Researcher: The target is a limonene-1,2-epoxide hydrolase domain-containing protein from Actinomycetes.

Target sequence: MPVKTASDTTSDQHELRALEFFAAWGESFDAMCTPFNVLASEGVWDQRPIPKLTGPRQAMRFLRIAHRVLGLATIDVEILSIASNDDVVHTARIDRLRRADGTLIAAAPVAGVLTFDAGKITHWREYFDATGFLAQTVATSLTHPIRRLGGSLRP

Starting binder: LSLSRSRFFAMVFSAFISPLERFFDGGKLDDEDDEEADEEAVRALKKVFRDAVDFLEDALRRERERR

Folding the sequences together gives this model.
């Protein structure tokens, strides 16, 4: 059996870690907001043009605002490609953001670069079409059957 | 037609990004959690979002009425 190098073994662990927390995003909003499994205390989450977020507290606060403003409940992540080199994981994916009732907010192709240290992400850069994402979000909100009129009605 | 839609979405993009920059840029979240600041952020973003949805709805209605 071929003997894997230490670099290959470490890269495999980083890829698995990334896949695990993307899967958690599809489970629930609480699982999406588990910052200690994802982001280091000084880790940067950079989703330009969104301002940089540092640490799990800022990331969690941003997600709670997204939940309240857009109704974000889960993100179903479809991995198109994943690769790694040493401590860096590269992903190409489709992130499908959904409301609690399962309806789609927006689907975004995303390229992500995640740098790991000690099992945590220290830098996470996301590349996606922010204008296209907002356009979809507005369009799907116009057609959403329960929240079409700004959410003044309750079930 | 398509130029108008592009300008609309560019305008919506600017309207969304400015509030986010105000609430996150400059380290405002480094203080203790501030429920009032979070409520302001949510209120501002919901207004921008609602205005964008209303604008799109009106544009679609006007397009139908031009037949």
């Amino acid at each position: 059996m071929p003997v894997k190098t230490a670099s290959d073994t470490t890269s495999d662990q980083h890829e698995l870690r990334a896949l695990e927390f993307f899967a958690a995003w599809g489970e629930s909003f609480d699982a999406m907001c588990t910052p200690f499994n994802v982001l280091a205390s000084e880790g940067v989450w950079d989703q330009r043009p969104i301002p940089k977020l540092t640490g799990p507290r800022q990331a969690m606060r941003f997600l709670r605002i997204a939940h309240r403003v857009l109704g974000l409940a889960t993100i179903d992540v479809e991995i198109l490609s994943i690769a790694s080199n040493d401590d860096v994981v590269h992903t190409a994916r489709i992130d499908r953001l959904r409301r609690a009732d399962g309806t789609l907010i927006a689907a975004a192709p995303v390229a992500g670069v995640l740098t790991f240290d000690a099992g945590k992400i220290t830098h996470w850069r996301e590349y996606f079409d922010a204008t296209g994402f907002l356009a979809q979000t507005v369009a799907t909100s116009l057609t959403h059957p329960i929240r079409r009129l700004g959410g003044s009605l309750r079930p | 037609l398509s130029l108008s839609r592009s300008r609309f979405f560019a305008m919506v993009f600017s309207a969304f990004i400015s509030p986010l920059e105000r609430f996150f840029d400059g380290g405002k979240l480094d203080d203790e959690d501030d429920e009032e600041a979070d409520e302001e952020a949510v209120r501002a973003l919901k207004k921008v979002f609602r205005d964008a949805v209303d604008f799109l709805e009106d544009a679609l209605r006007r397009e139908r009425e031009r037949r």

Modeller: Every structure and binding effect discussed here is computed, and none is measured.

Researcher: Could Asp25→Asn/Asp31→Glu in the binder weaken the interaction?

Modeller: Unlikely; predicted binding stays similar. Asn25, in the first helix, settles against target Pro51, which Asp25 only grazes. Position 31, in the second helix, just brushes target Arg57 either way. The starting design remains the incumbent.

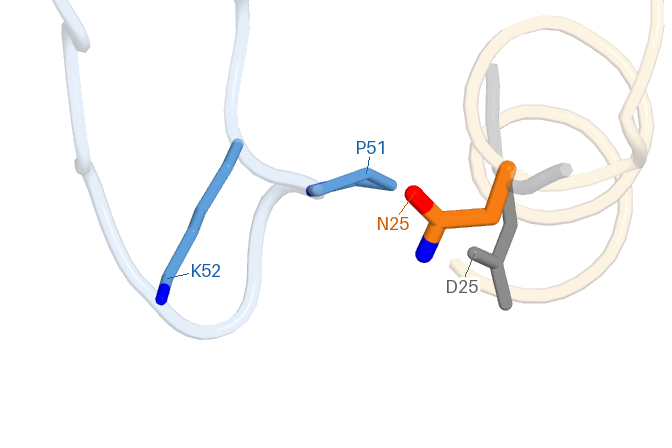
Asp25→Asn near target Pro51 and Lys52, with the old side chain gray, the new one orange and target residues blue. Each close-up shows one of several predicted models, with close polar atoms joined by dashes; the description keeps to bonds found in a majority of the models.

Researcher: Does Asp38→Glu/Glu39→Asp compromise recognition of the target?

Modeller: No, predicted recognition improves, and this mutant becomes the incumbent. In the second helix, Asp38 pairs with target Arg61, whereas Glu38 forms salt bridges with Arg64 and Arg68 and lies against Arg64 and Ile65. Position 39 keeps its bridge to target Arg68. Glutamate's extra reach plausibly suits this arginine cluster, though the mutations are not separated.

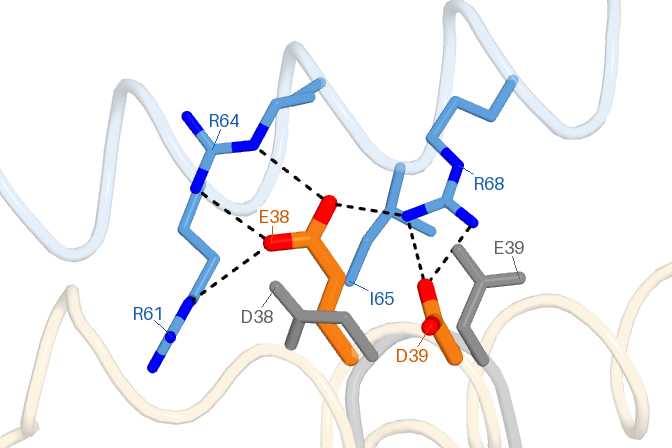
Asp38→Glu/Glu39→Asp with target Arg61, Arg64, Ile65 and Arg68.

Researcher: Should I prioritize Asp31→Trp/Glu38→Val when choosing binders to make?

Modeller: No, predicted binding falls. Trp31 has no stable contact, losing Asp31's backbone hydrogen bond with target Arg61. Val38 touches target Arg61 and Ile65 but cannot form salt bridges to Arg64 and Arg68. Removing acids beside so much positive charge is a likely cause.

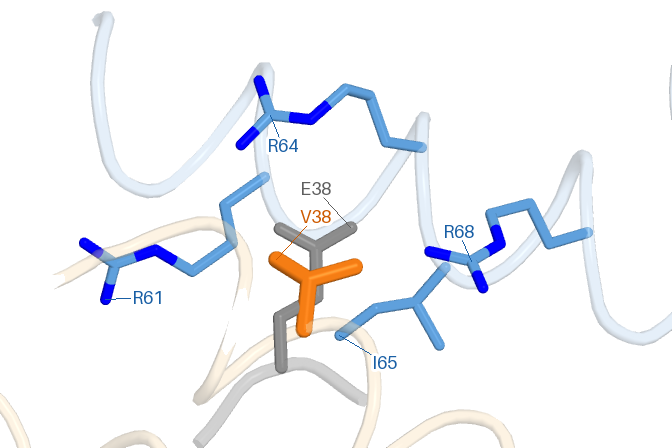
Glu38→Val with target Arg61, Arg64, Ile65 and Arg68.

Researcher: Compared with the incumbent, does Phe13→Leu improve binding?

Modeller: Yes, predicted binding improves, so Leu13 is carried forward. Both side chains reach from the first helix to target Pro49, Ala130 and Leu134, so the contacts alone don't explain the gain. Leucine may fit this nonpolar patch more comfortably than a rigid ring.

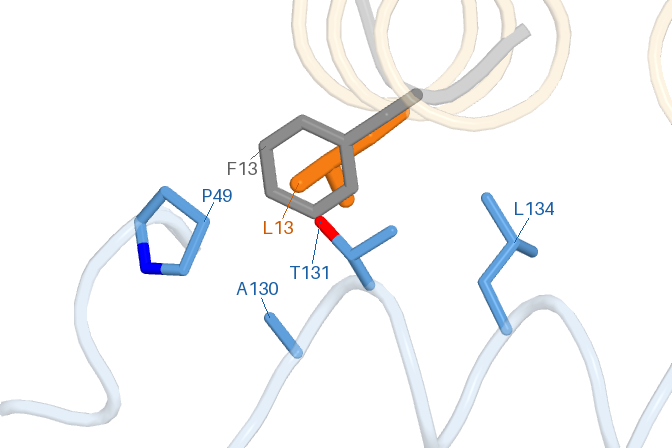
Phe13→Leu with target Pro49, Ala130, Thr131 and Leu134.

Researcher: Is the Ala10→Gly/Asp31→Glu mutant a better binder than the incumbent?

Modeller: No, they are predicted to be on par, and the incumbent stays. Position 10 only skims target Thr131 with either residue. Asp31 grazes target Arg61, while Glu31 rests on Arg57. Both positions appear peripheral.

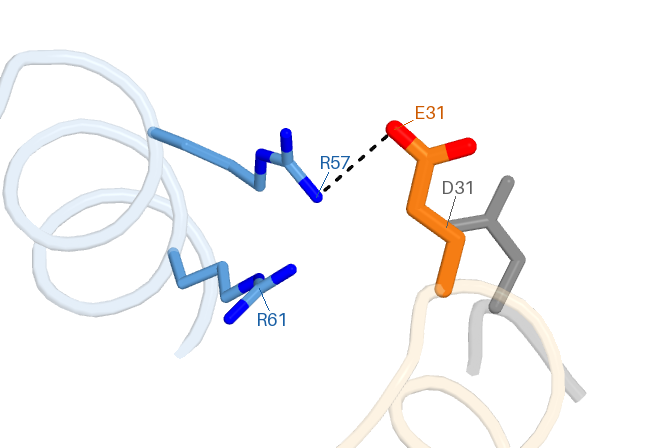
Asp31→Glu with target Arg57 and Arg61.

Researcher: Relative to the incumbent, is Val42→Ser/Ala52→Arg tighter or looser?

Modeller: Much looser, by prediction. Val42, in the second helix, nestles against target Ile65, Arg68 and Val69; the small, polar serine keeps only Arg68. Ala52 sits on target Val138, whereas arginine finds no steady partner. Binder Val12 also loses target Leu134. Both mutations put polar groups at nonpolar contacts, so either could be responsible.

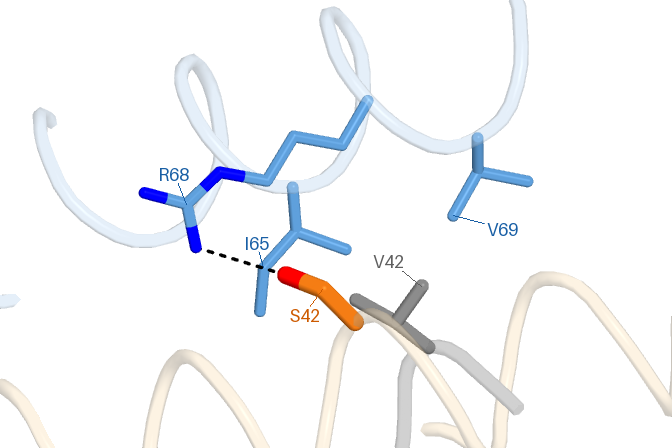
Val42→Ser with target Ile65, Arg68 and Val69.

Researcher: Could Phe24→Asp/Val53→Phe weaken the interaction?

Modeller: Yes, it likely weakens it greatly. Phe24, in the first helix, lies among target Leu53, Gln58, Arg61, Phe62 and Ile65. Aspartate abandons that site and barely reaches Pro51 and Lys52. Phe53 keeps target Leu142 and meets Arg147 but loses Val138. I suspect the missing ring at 24 most, though the pairing leaves that open.

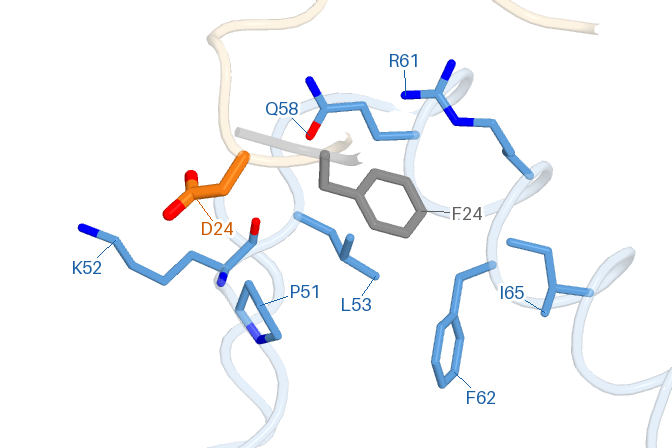
Phe24→Asp with target Pro51, Lys52, Leu53, Gln58, Arg61, Phe62 and Ile65.

Researcher: Does Asp34→Leu/Ala59→His compromise recognition?

Modeller: No, predicted recognition improves, making this the new incumbent. Leu34, in the second helix, gives up a salt bridge to target Arg61 but still leans on that residue. Position 59 has no lasting target contact before or after. Leucine may suit arginine's hydrocarbon stem, or favor the helix more than aspartate does, but the contacts don't settle which mutation helps.

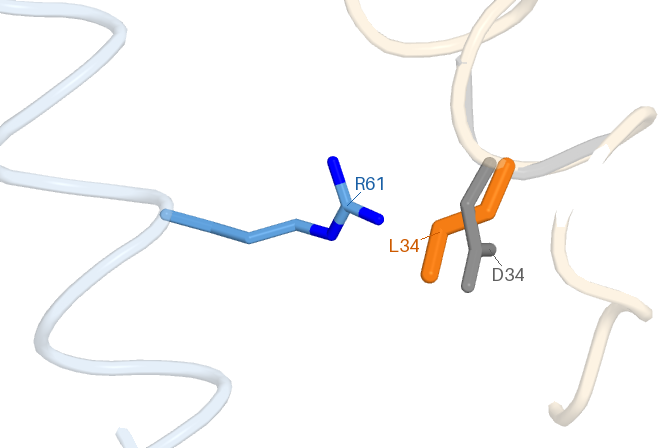
Asp34→Leu with target Arg61.

Researcher: Should I prioritize Asp39→Ser?

Modeller: There is no particular reason to; predicted binding is about unchanged. A hydrogen bond replaces the salt bridge to target Arg68, and binder Phe16 loses contact with target Leu134. The charge at 39 seems dispensable, perhaps because binder Glu38 also pairs with Arg68. Asp39 stays.

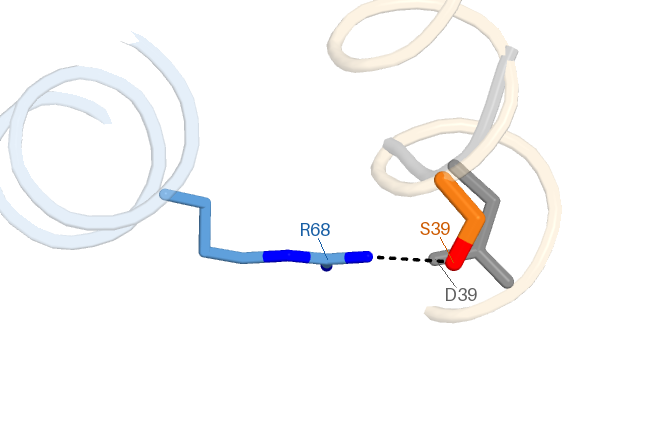
Asp39→Ser with target Arg68.

Researcher: Does Lys46→Arg improve on the incumbent's binding?

Modeller: No, modelled binding is on a par, so Lys46 remains. Both residues rest on target Val69. Arginine adds a hydrogen bond to the backbone of target Arg68 but brings positive charge close to that residue's own, and the effects may cancel.

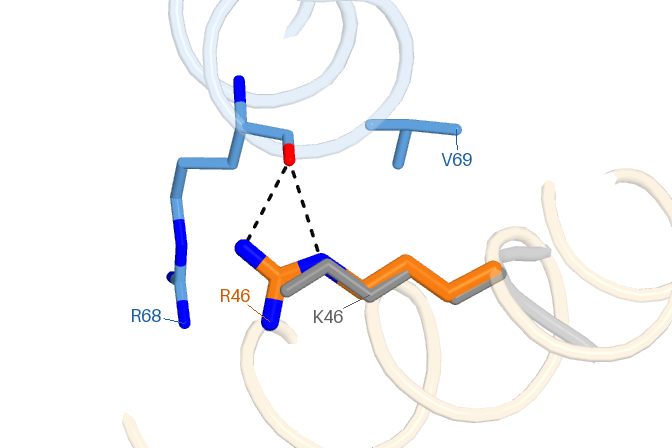
Lys46→Arg with target Arg68 and Val69.

Researcher: Is Ile17→Val/Leu60→Arg a better binder than the incumbent?

Modeller: No, the predictions put them level. In the first helix, the shorter Val17 keeps target Pro49 but loses Ile50. Near the end of the second, Arg60 lies against target Leu142, which Leu60 hardly reaches. These small shifts bring no net gain, and neither is kept.

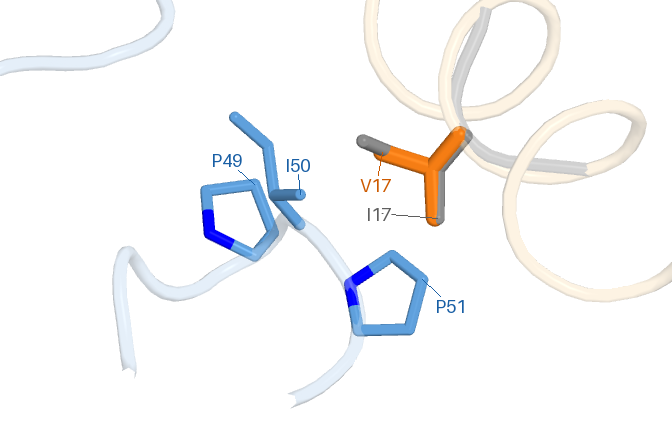
Ile17→Val with target Pro49, Ile50 and Pro51.

Researcher: Is Ile17→Val/Phe49→Leu tighter or looser than the incumbent?

Modeller: Neither; predicted affinity roughly matches, and the incumbent holds. Val17 again loses target Ile50. Binder Phe49 spans target Leu70, Thr137, Val138 and Ser141, while leucine retains only Val138. Binder Asp31 and Leu34 also lose target Arg57 and Arg61, respectively. The contacts don't explain why this costs so little.

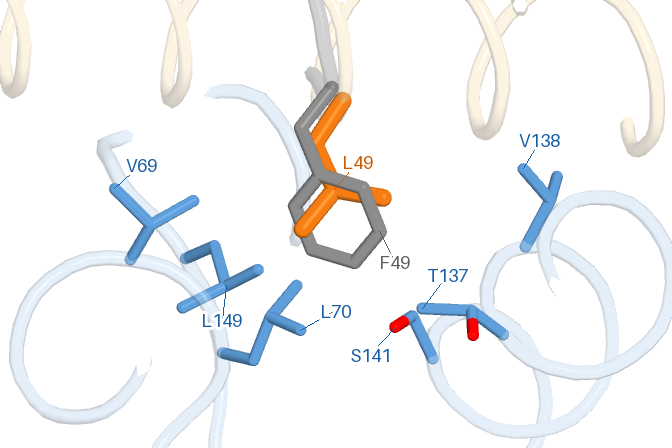
Phe49→Leu with target Val69, Leu70, Thr137, Val138, Ser141 and Leu149.

Researcher: Could Asp31→Glu/Glu35→Asp weaken the interaction?

Modeller: Unlikely; computed binding stays similar, and neither is adopted. In this incumbent, Asp31 forms a salt bridge with target Arg57, and Glu31 extends to Arg61 too. Shortening Glu35 keeps target Arg61 but gives up Arg64. The charge pairing seems merely redistributed.

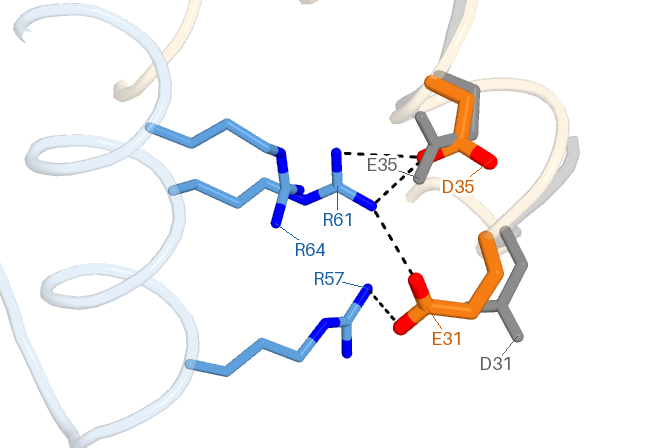
Asp31→Glu/Glu35→Asp with target Arg57, Arg61 and Arg64.

Researcher: Does Arg5→Glu/Asp31→Glu compromise recognition?

Modeller: No, predicted recognition is essentially unaffected, and the incumbent stands. Position 5, early in the first helix, makes no steady target contact with either charge. Glu31 again adds target Arg61 to Arg57, perhaps gaining little because other binder acids already engage Arg61.

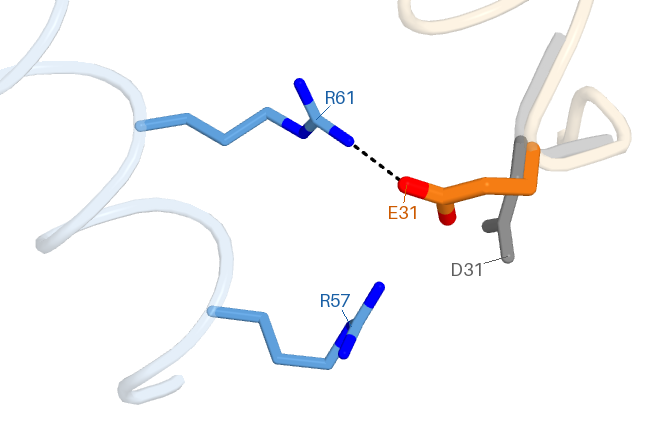
Asp31→Glu with target Arg57 and Arg61.

Researcher: Should I prioritize Glu57→Ala?

Modeller: Not especially; predicted binding hardly moves, so Glu57 stays. Late in the second helix, it touches target Leu142 and forms a salt bridge with Arg147. Alanine loses the bridge and only brushes Leu142. Such a charge pair may add little if it is exposed to water.

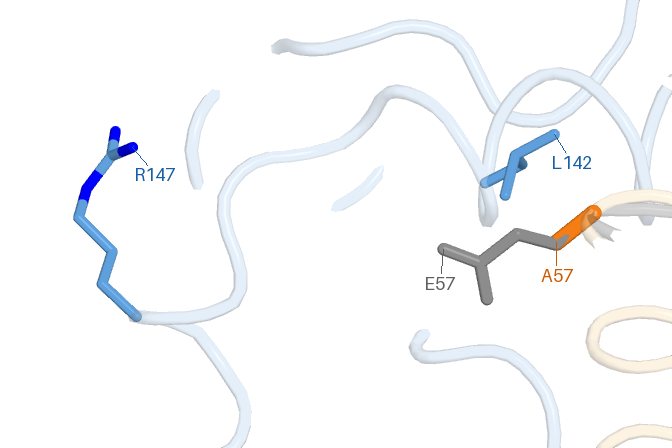
Glu57→Ala with target Leu142 and Arg147.

Researcher: Compared with the incumbent, does Glu38→Trp/Ala52→Trp improve binding?

Modeller: No, predicted binding declines sharply. The mutant cannot be placed reliably on the target, so its contacts are unknown. In the incumbent, Glu38 pairs with target Arg61, Arg64 and Arg68, and Ala52 sits against target Val138. Lost charge, crowding by the large rings, or both could be responsible.

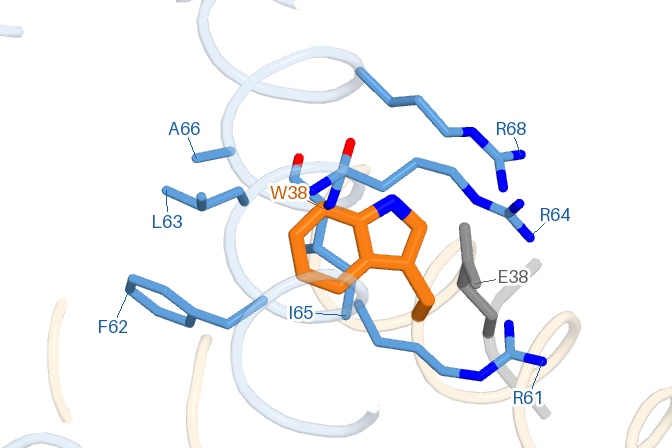
Glu38→Trp, overlaid on the incumbent's pose, with target Arg61, Phe62, Leu63, Arg64, Ile65, Ala66 and Arg68.

Researcher: Is Leu13→Val/Phe23→Gln a better binder than the incumbent?

Modeller: No, it is predicted to be far poorer. Val13 keeps target Leu134 but no longer reaches Pro49 or Ala130. Gln23 keeps target Ile65 but loses the ring's contact with Arg61, and binder Ile17 slips off target Ile50. Both mutations reduce nonpolar contact along the first helix, and their shares cannot be separated.

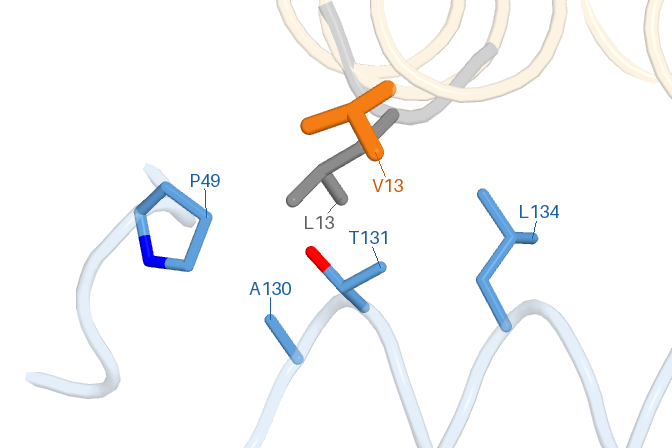
Leu13→Val with target Pro49, Ala130, Thr131 and Leu134.

Researcher: Which design is best overall?

Modeller: The incumbent carrying Phe13→Leu/Asp34→Leu/Asp38→Glu/Glu39→Asp/Ala59→His. It is predicted to bind far better than the starting design, with a confidently modelled interface.

Final binder: LSLSRSRFFAMVLSAFISPLERFFDGGKLDDEDLEEAEDEAVRALKKVFRDAVDFLEDHLRRERERR

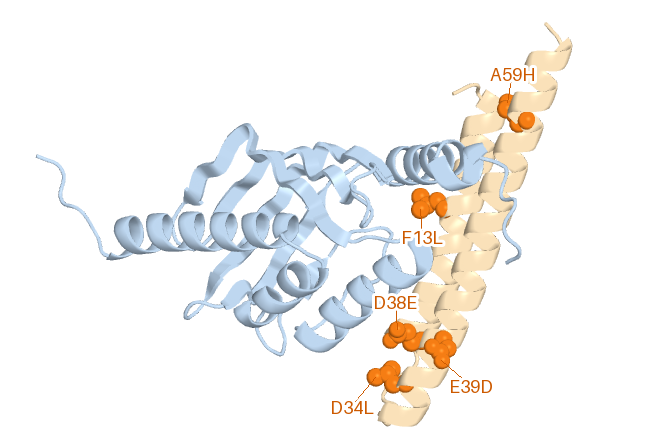
The final complex, with the target pale blue, the binder pale orange and side chains that differ from the start as orange spheres.

Researcher: What does this target want from a binder?

Modeller: The predictions favor nonpolar contacts along both helices, with acids facing the target's arginines. On the first helix, they prefer leucine at 13, against target Pro49, Ala130 and Leu134, and aromatic rings at 23 and 24, around target Arg61 and Ile65. On the second, they favor valine at 42 against target Ile65 and Val69, a small residue at 52 against target Val138, and glutamate at 38 among target Arg61, Arg64 and Arg68. Leu34 with His59 is also favored. Binder position 49 tolerates leucine, 17 tolerates valine, and the charges at 39 and 57 are individually expendable.

The predictions argue against polar residues at 23, 24 or 42, valine at 13, bulk at 52 or 53, and nonpolar replacements for Glu38. Those warnings all come from paired mutations, so each position's own contribution remains an inference.